The target is UDP-glucose 4-epimerase from Burkholderiaceae, possibly a single domain of it: MTLSGTVVERHWTVSADTSPVPGGFACTIRVSHDGAGGSFAHEFKHFKTFCSEREAVLDGLREGMLWIEQKLSKTFSM

The starting antibody Fv, with each chain numbered sequentially: VH: QVQLQESGPGLVKPSQTLSLTCSFSGFPQPVAAMSVGWIRQPSGKGLEWLAYIDYDNQEYYNPSLKSRLTISKDTSKNQVSLKITSVTAADTAVYFCARLFEGNFDYWGQGTLVTVSS VL: DIQMTQSTSSLSASVGDRVTITCRASQRIHIFFAWYQQKPGKAVKLLIYYATNLQSGVPSRFSGSGSGTDYTLTISSLQQEDFATYFCQQNLRFPWTFGQGTKLEIK

Computed backbone of the complex, before any changes:
């Protein structure tokens, strides 16, 4: 059983999905962008193991949004 | 009834190290399973986040102060500590500890005033 | 650093008034936003987390709205105990930062 969350904003989609691991819950973060010039997708694991699935989803969404903001600040064409 | 309580020296001389302790009562979890942060407020001014230590003992610091800050847990005493080295008058403030839960500071202590003066 | 700006440093209002306090982030912070209440001599109290969610034990007259960069705290019918200073905070990017506060005073 896993928990997931999704946020969609201005052609960006961030999702966070949990999985049970020893010591708690891991989180996989997916970011995607679908615009007129093409599409983009990237997936990575959150660096923390969480005590609760709710916290894992919330912090996963935070990391995904942070990743997008960092990407936009360093990429002219994004 | 859950409570956090800050403890500090009250008065510290410039260039010395300021040490603060946060104690916990009424919480169902021990500090080893908690995330805890420190926030300060100079007189008549806003709040400034200093640091937090998470339940996995990862430490996060305000970059503007990172070289002077150390946050730690003492699980045997069920306490969290903050040290600030080389203090100046700019470090005079009320210091708060607070529990961090799901990214938010949901319980705060009442604060302890620390004055840096010769 | 993300600056959190509360354009109004103090507000005067009467019991029963509808009060709106605003906060603007210098860059997009999405839902990673909270409101706090501070009264002299008391512990700071979390009111709203993730922009719109009411913390347990906070009266329903408090509500939060906003996303992106512009956020609002609303008190629908002001009570005597609501006179306090209100701070906004972002928790998207380190360092986590607070607004300078809006003091709500009795008229």
């Amino acid at each position: 059983m896993t928990l997931s969350g999704t946020v969609v904003e201005r052609h960006w989609t961030v999702s966070a999905d949990t999985s049970p691991v020893p010591g708690g819950f891991a989180c996989t973060i997916r970011v995607s962008h679908d615009g007129a010039g093409g599409s983009f997708a990237h997936e990575f694991k959150h660096f923390k193991t969480f005590c609760s699935e709710r916290e894992a989803v919330l912090d996963g969404l935070r990391e995904g949004m942070l990743w997008i903001e960092q990407k936009l600040s360093k990429t002219f064409s994004m | 009834q859950v409570q956090l309580q800050e403890s500090g020296p009250g008065l510290v001389k410039p260039s010395q190290t300021l040490s603060l302790t946060c104690s916990f009562s009424g919480f169902p979890q021990p500090v080893a399973a908690m995330s805890v942060g420190w926030i300060r407020q100079p007189s008549g001014k806003g709040l400034e986040w200093l640091a937090y230590i998470d339940y996995d003992n990862q430490e996060y610091y305000n970059p503007s102060l990172k070289s002077r800050l150390t946050i730690s847990k003492d699980t045997s005493k069920n306490q969290v500590s903050l040290k600030i080295t080389s203090v100046t008058a700019a470090d005079t403030a009320v210091y708060f500890c607070a529990r961090l839960f799901e990214g938010n500071f949901d319980y705060w202590g009442q604060g302890t005033l620390v004055t840096v003066s010769s | 650093d993300i600056q959190m700006t509360q354009s109004t440093s103090s507000l005067s209002a009467s019991v029963g008034d509808r009060v709106t306090i605003t906060c603007r982030a210098s860059q997009r912070i999405h839902i990673f936003f909270a409101w706090y209440q501070q009264k002299p001599g008391k512990a700071v109290k979390l009111l709203i987390y993730y922009a719109t969610n009411l913390q347990s034990g906070v009266p329903s007259r408090f509500s939060g709205s906003g996303s992106g960069t512009d956020y609002t705290l609303t008190i629908s019918s002001l009570q005597q105990e609501d006179f306090a200073t209100y701070f906004c905070q972002q928790n998207l990017r380190f360092p986590w930062t607070f607004g300078q506060g809006t003091k709500l005073e009795i008229k």

All structures and binding outcomes here are computed predictions, and none comes from an experiment.

Light Tyr50, in CDR-L2, rests against the target's Leu58, a helix residue. What happens when the first round makes the mutation Y50I?

Predicted binding is weaker, so the starting design remains the running best. The model cannot place the variant reliably, which leaves no new contacts to inspect. Isoleucine is hydrophobic, but its short, branched side chain may fit against Leu58 less well than the ring does.

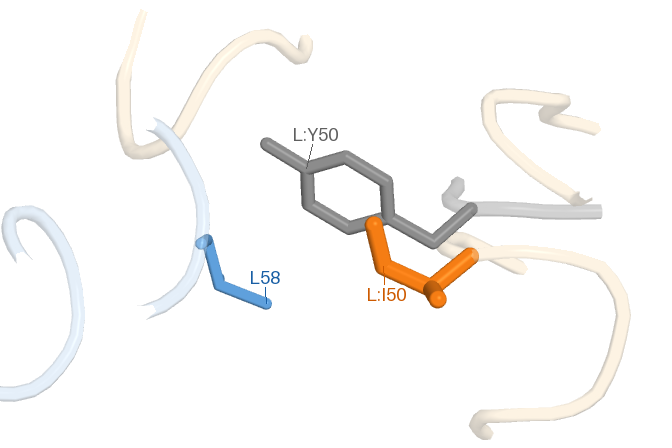
Light Y50I beside target Leu58, with the old side chain in gray, the new one in orange and the target in blue. These views use one predicted model apiece and draw its polar contacts as dashes; only those that persist from model to model count as bonds in the text.

Heavy Glu102, in CDR-H3, forms a salt bridge with target Arg54 and touches Leu58. Light Arg28, in CDR-L1, pairs with target Glu9 but lies against the like-charged Arg10. How do heavy E102Y and light R28H fare together?

The pair ranks worse than the running best and is dropped. No dependable pose emerges. Each mutation removes a charge that served a salt bridge, a plausible cost, though their effects cannot be separated.

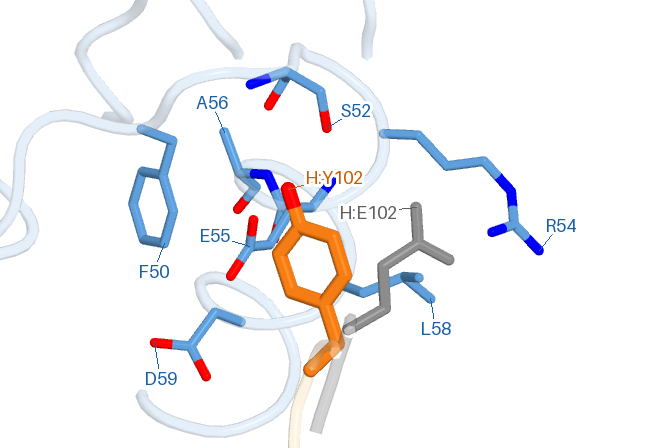
Heavy E102Y, overlaid on the earlier pose, near target Ser52, Arg54, Glu55 and Leu58.

Heavy Gln58, in CDR-H2, has no lasting contact with the target, while light His30, in CDR-L1, hydrogen-bonds to target Glu9 and Glu69 and touches Met65. What follows from heavy Q58R with light H30S?

This variant scores above the running best, and both mutations carry forward. Heavy Arg58 now lies against target Phe47, whereas light Ser30 only grazes target Val7, Glu9 and Met65. Arginine's flat, charged end suits aromatic rings, so the added contact may outweigh the lost hydrogen bonds, but neither mutation is tested alone.

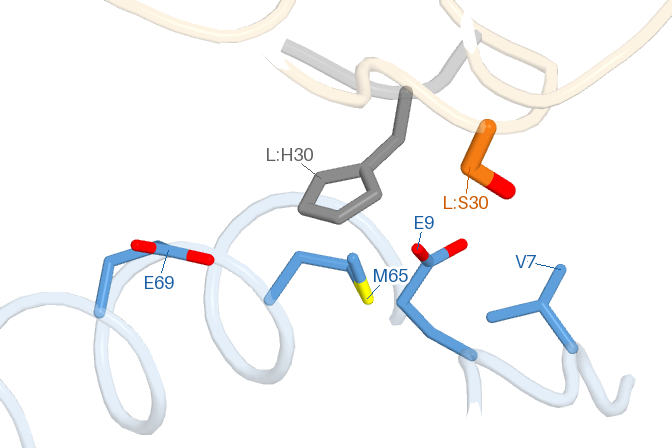
Light H30S with target Val7, Glu9, Met65 and Glu69.

Heavy Asp56, in CDR-H2, just brushes Lys48 and Thr49 in a target loop. Does D56G help or hurt?

It is expected to reduce affinity, and the running best keeps its aspartate. Heavy Gly56 makes no consistent contact. The negative charge may have been useful near target Lys48, or glycine may loosen a loop that presents other contacting side chains.

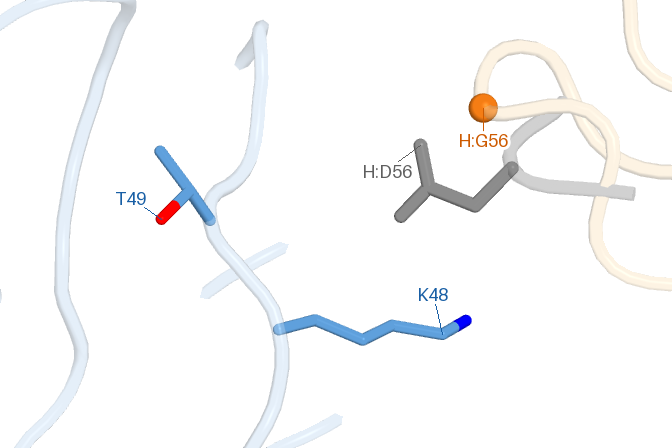
Heavy D56G near target Lys48 and Thr49.

Heavy Ser35, in CDR-H1, makes no regular contact with the target. What does S35T do?

Predicted binding is stronger, and the variant becomes the running best. Heavy Thr35 does not engage the target either, but light Phe32 regains a contact with target Met65 that it had in the starting design. The extra methyl group might adjust packing within the antibody, although the contacts offer no direct explanation.

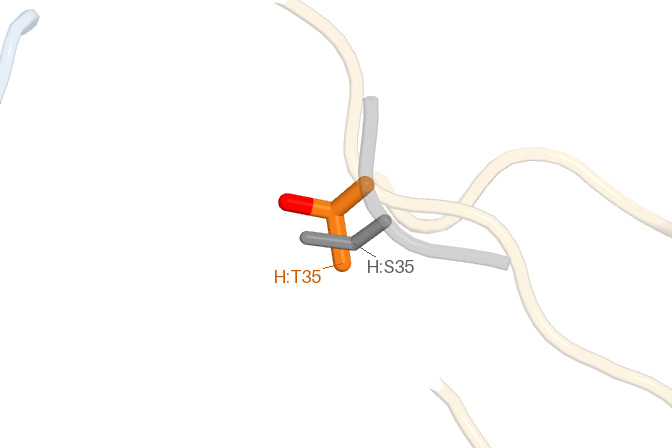
Heavy S35T, with no target residue near enough to be drawn.

Heavy Tyr55, in CDR-H2, sits against target Cys51 and Glu55, hydrogen-bonding to the backbone of the former and also to the latter. How does Y55N compare?

It scores below the running best and is set aside. Heavy Asn55 makes only glancing contact with target Lys48 and Cys51. Asparagine can form hydrogen bonds too, but it probably lacks the reach and broad surface that let tyrosine bond and pack at once.

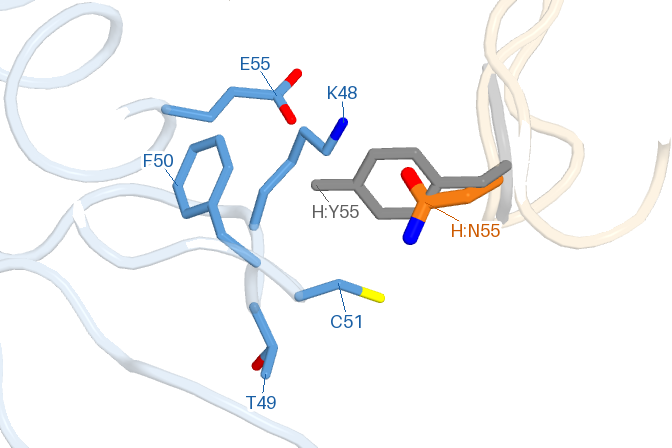
Heavy Y55N among target Lys48, Phe50, Cys51 and Glu55.

Heavy Arg58 leans on the target's loop residue Phe47. What is the effect of R58Y?

The variant ranks far worse than the running best, so arginine stays. Heavy Tyr58 merely skims target Lys48, and nearby heavy Tyr55 loses both its hydrogen bond and its packing with target Glu55. A rigid ring in place of a flexible, charged chain seems to disturb how CDR-H2 meets the target.

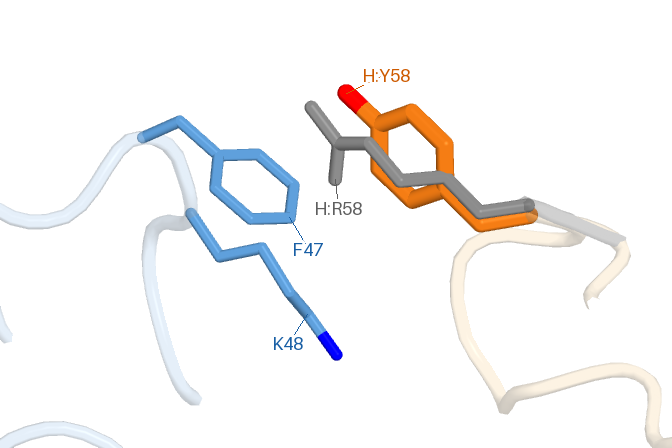
Heavy R58Y beside target Phe47 and Lys48.

Heavy Glu102 lies along target Arg54, Glu55 and Leu58, with a salt bridge to Arg54. With both charges nearby on the target, how does E102R fare?

By the model, this variant is far less likely to bind than the running best, and it is discarded. Its placement is too uncertain to give contacts. The likely cause is that reversing the charge turns attraction to target Arg54 into repulsion, for which Glu55 does not compensate.

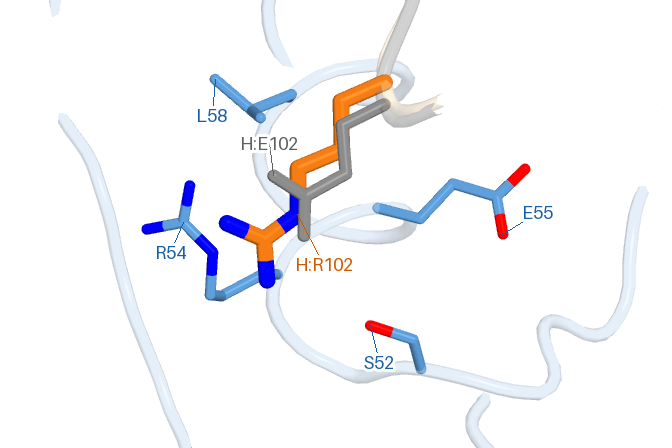
Heavy E102R, overlaid on the earlier pose, with target Ser52, Arg54, Glu55 and Leu58.

Light Phe32, in CDR-L1, nestles against Leu61, Arg62 and Met65 on the target helix. What comes of exchanging one ring for another through F32H?

Predicted binding is much weaker, and the running best stands. The model finds no convincing arrangement for the complex. Histidine is smaller and more polar than phenylalanine, so it is probably a poor partner for this largely hydrophobic patch.

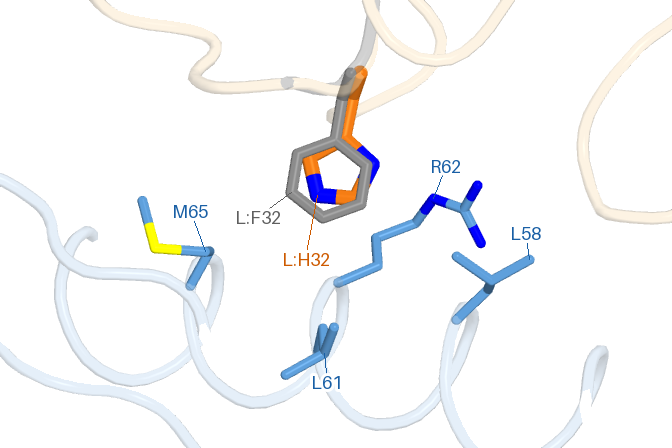
Light F32H, overlaid on the earlier pose, with target Leu58, Leu61, Arg62 and Met65.

Heavy Tyr55 packs and hydrogen-bonds at target Cys51 and Glu55, while light Tyr50 touches target Leu58 and now hydrogen-bonds to Arg62. What if a round combines heavy Y55M with light Y50W?

The combination scores far below the running best, and neither mutation is kept. There is no trustworthy pose to examine. Both tyrosine hydroxyls disappear, and tryptophan adds bulk beside the helix, so either mutation or both could be responsible.

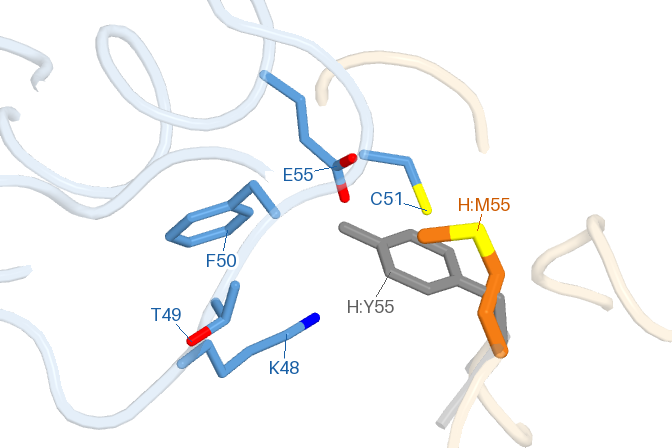
Heavy Y55M, overlaid on the earlier pose, near target Lys48, Phe50, Cys51 and Glu55.

In CDR-L3, light Asn91 makes a backbone hydrogen bond to target Arg62, and light Leu92 contacts target Arg62 and Leu66. How do light N91Y and L92W perform together?

They are expected to reduce affinity sharply, leaving the running best unchanged. Light Tyr91 keeps the backbone bond and both new rings press on target Arg62, but light Trp92 misses Leu66, and the antibody adopts a different pose. Two adjacent large rings may be more than the earlier arrangement can accommodate.

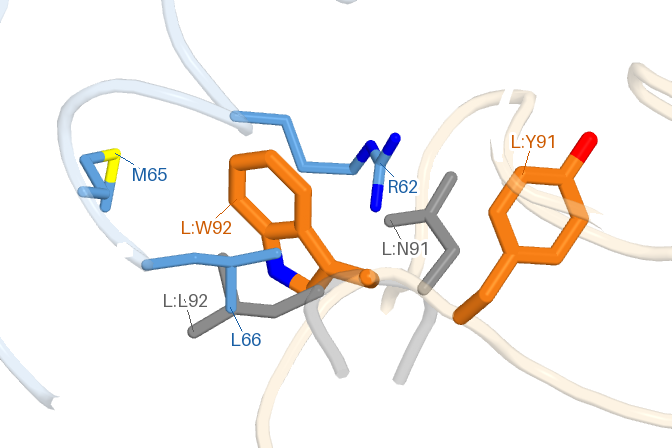
Light N91Y and L92W with target Arg62, Met65 and Leu66.

Heavy Tyr60, in CDR-H2, lightly touches target Phe47 and Lys48, and heavy Gly103, in CDR-H3, just reaches target Arg62. Light Tyr50 meets target Leu58 and hydrogen-bonds to Arg62. What results from heavy Y60G, heavy G103A and light Y50F?

The trio ranks far worse than the running best and is not retained. The complex cannot be modelled with confidence. Phenylalanine lacks the hydroxyl for bonding to target Arg62, and glycine at heavy position 60 may unsettle CDR-H2, but no single mutation can be blamed.

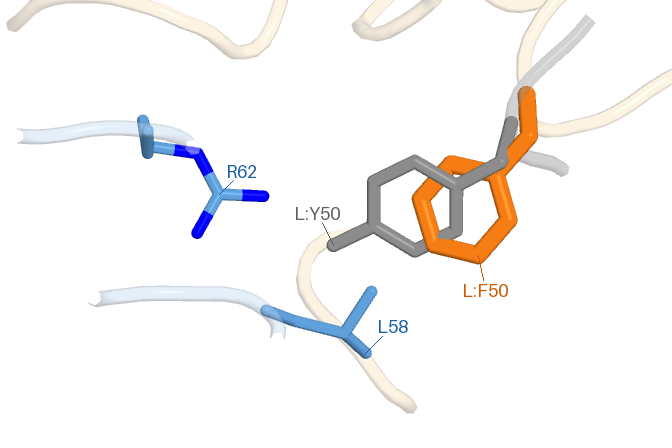
Light Y50F beside target Leu58 and Arg62.

Heavy Pro30, in CDR-H1, has no persistent target contact, and heavy Arg58 still rests on target Phe47. What happens when heavy P30S accompanies R58Y?

Predicted binding is much weaker than for the running best, so both are dropped. Heavy Ser30 gains no contact. This time heavy Tyr58 does lie against target Phe47, yet heavy Tyr55 again loses its packing with target Glu55. Since R58Y also does badly alone, it is the likelier cause, and simply touching Phe47 appears insufficient.

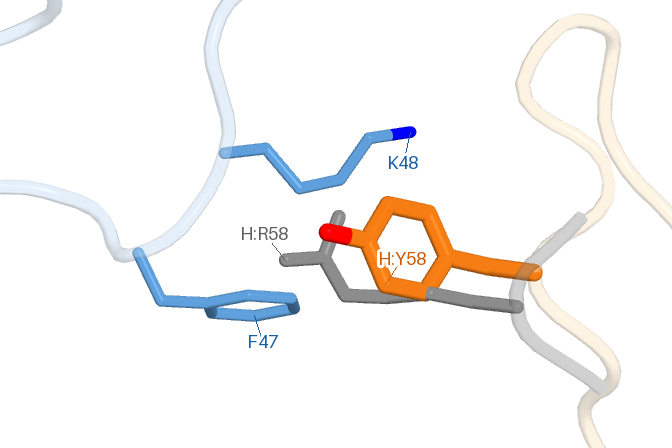
Heavy R58Y with target Phe47 and Lys48.

Three binder residues surround target Arg62: heavy Gly103 grazes it, light Asn91 bonds to it through the backbone, and light Tyr50 bonds to it while touching target Leu58. What do heavy G103L, light Y50D and light N91W do together?

The variant scores far above the running best and replaces it, carrying all three mutations forward. Heavy Leu103 packs against target Leu58 and Asp59, and light Trp91 against target Leu58 and Arg62. Light Asp50 keeps contact with Leu58 and forms a salt bridge to target Arg54.

Elsewhere, heavy Glu102 leaves target Leu58 and gains a hydrogen bond to Ser52, the light framework residue Tyr49 meets target Arg54, and light Leu92 makes a backbone bond to target Arg62. The gain plausibly comes from enclosing Leu58 in hydrophobic side chains while giving Arg54 a second acidic partner, though the credit belongs to the set.

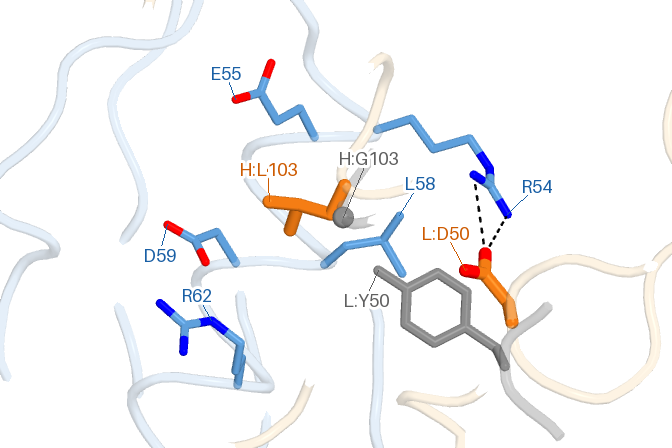
Light Y50D and heavy G103L among target Arg54, Glu55, Leu58, Asp59 and Arg62.

Light Asp50 pairs with target Arg54 and touches Leu58, light Trp91 covers target Leu58 and Arg62, and light Arg93, in CDR-L3, touches target Leu66 and pairs with Glu69. Where do light D50Y, W91S and R93K leave the design?

It is less likely to bind, by the model, and the running best holds. Light Lys93 preserves the Leu66 contact and the salt bridge, but light Tyr50 retains only Leu58, and light Ser91 scarcely reaches Arg62. Light Leu92 gains packing on Arg62, while contacts elsewhere with target Ser52, Val7 and Met65 are lost. Removing the acid and the large ring probably matters more than the conservative lysine swap.

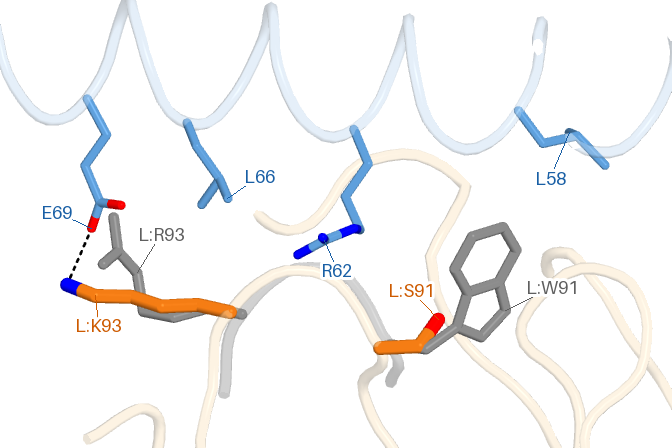
Light R93K and W91S with target Leu58, Arg62, Leu66 and Glu69.

Light Phe32 still sits against target Leu61, Arg62 and Met65. How does the larger ring of F32W fare?

It ranks worse than the running best, so phenylalanine stays. Light Trp32 keeps those contacts and adds a hydrogen bond to the backbone of target Leu58. However, heavy Leu103 shifts from target Leu58 to Glu55, light Gln27 loses its bond to target Glu69, and light Ile31 leaves target Val7. The extra bulk may gain a local bond at the expense of the wider fit.

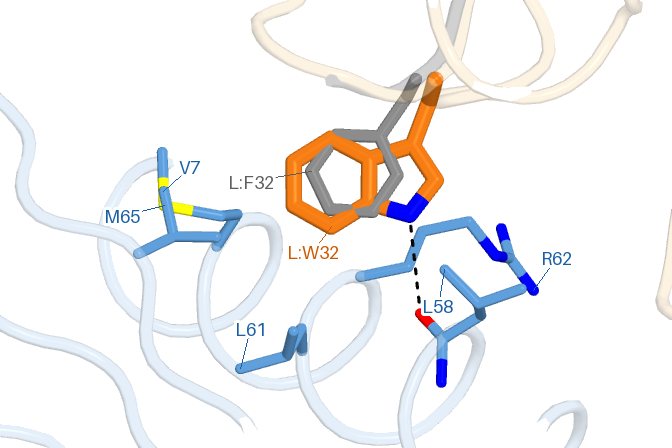
Light F32W with target Val7, Leu58, Leu61, Arg62 and Met65.

The best design overall carries heavy S35T, Q58R and G103L with light H30S, Y50D and N91W. It ranks far better than the start, and its interface is predicted with confidence.

Its sequence is: VH: QVQLQESGPGLVKPSQTLSLTCSFSGFPQPVAAMTVGWIRQPSGKGLEWLAYIDYDNREYYNPSLKSRLTISKDTSKNQVSLKITSVTAADTAVYFCARLFELNFDYWGQGTLVTVSS VL: DIQMTQSTSSLSASVGDRVTITCRASQRISIFFAWYQQKPGKAVKLLIYDATNLQSGVPSRFSGSGSGTDYTLTISSLQQEDFATYFCQQWLRFPWTFGQGTKLEIK

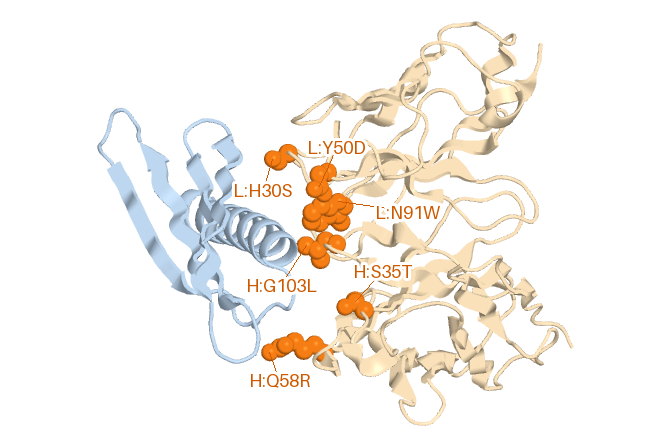
The whole final complex, with the target in pale blue, the binder in pale orange and side chains that differ from the start as orange spheres.

For this target, the predictions favor hydrophobic cover along the helix, bordered by matched charges. Leucine at heavy 103 and tryptophan at light 91 enclose target Leu58, and are favored as a set with aspartate at light 50. That aspartate and heavy Glu102 both pair with target Arg54. Light 32 prefers phenylalanine against target Leu61, Arg62 and Met65, while light Leu92 covers target Leu66. Along the target's loop and the start of the helix, the preferred residues are tyrosine at heavy 55, reaching Phe50, Cys51 and Glu55, and arginine at heavy 58, against Phe47. Further salt bridges join heavy Asp54 to target Lys48, light Arg28 to target Glu9, and light Arg93 to target Glu69. Threonine at heavy 35 appears to help indirectly.

The predictions disfavor arginine at heavy 102, a more polar or bulkier ring at light 32, isoleucine at light 50, tyrosine at heavy 58, glycine at heavy 56, replacement of heavy Tyr55, and the pairing of light Tyr91 with Trp92. A new contact seems most useful when the rest of the interface can stay in place around it.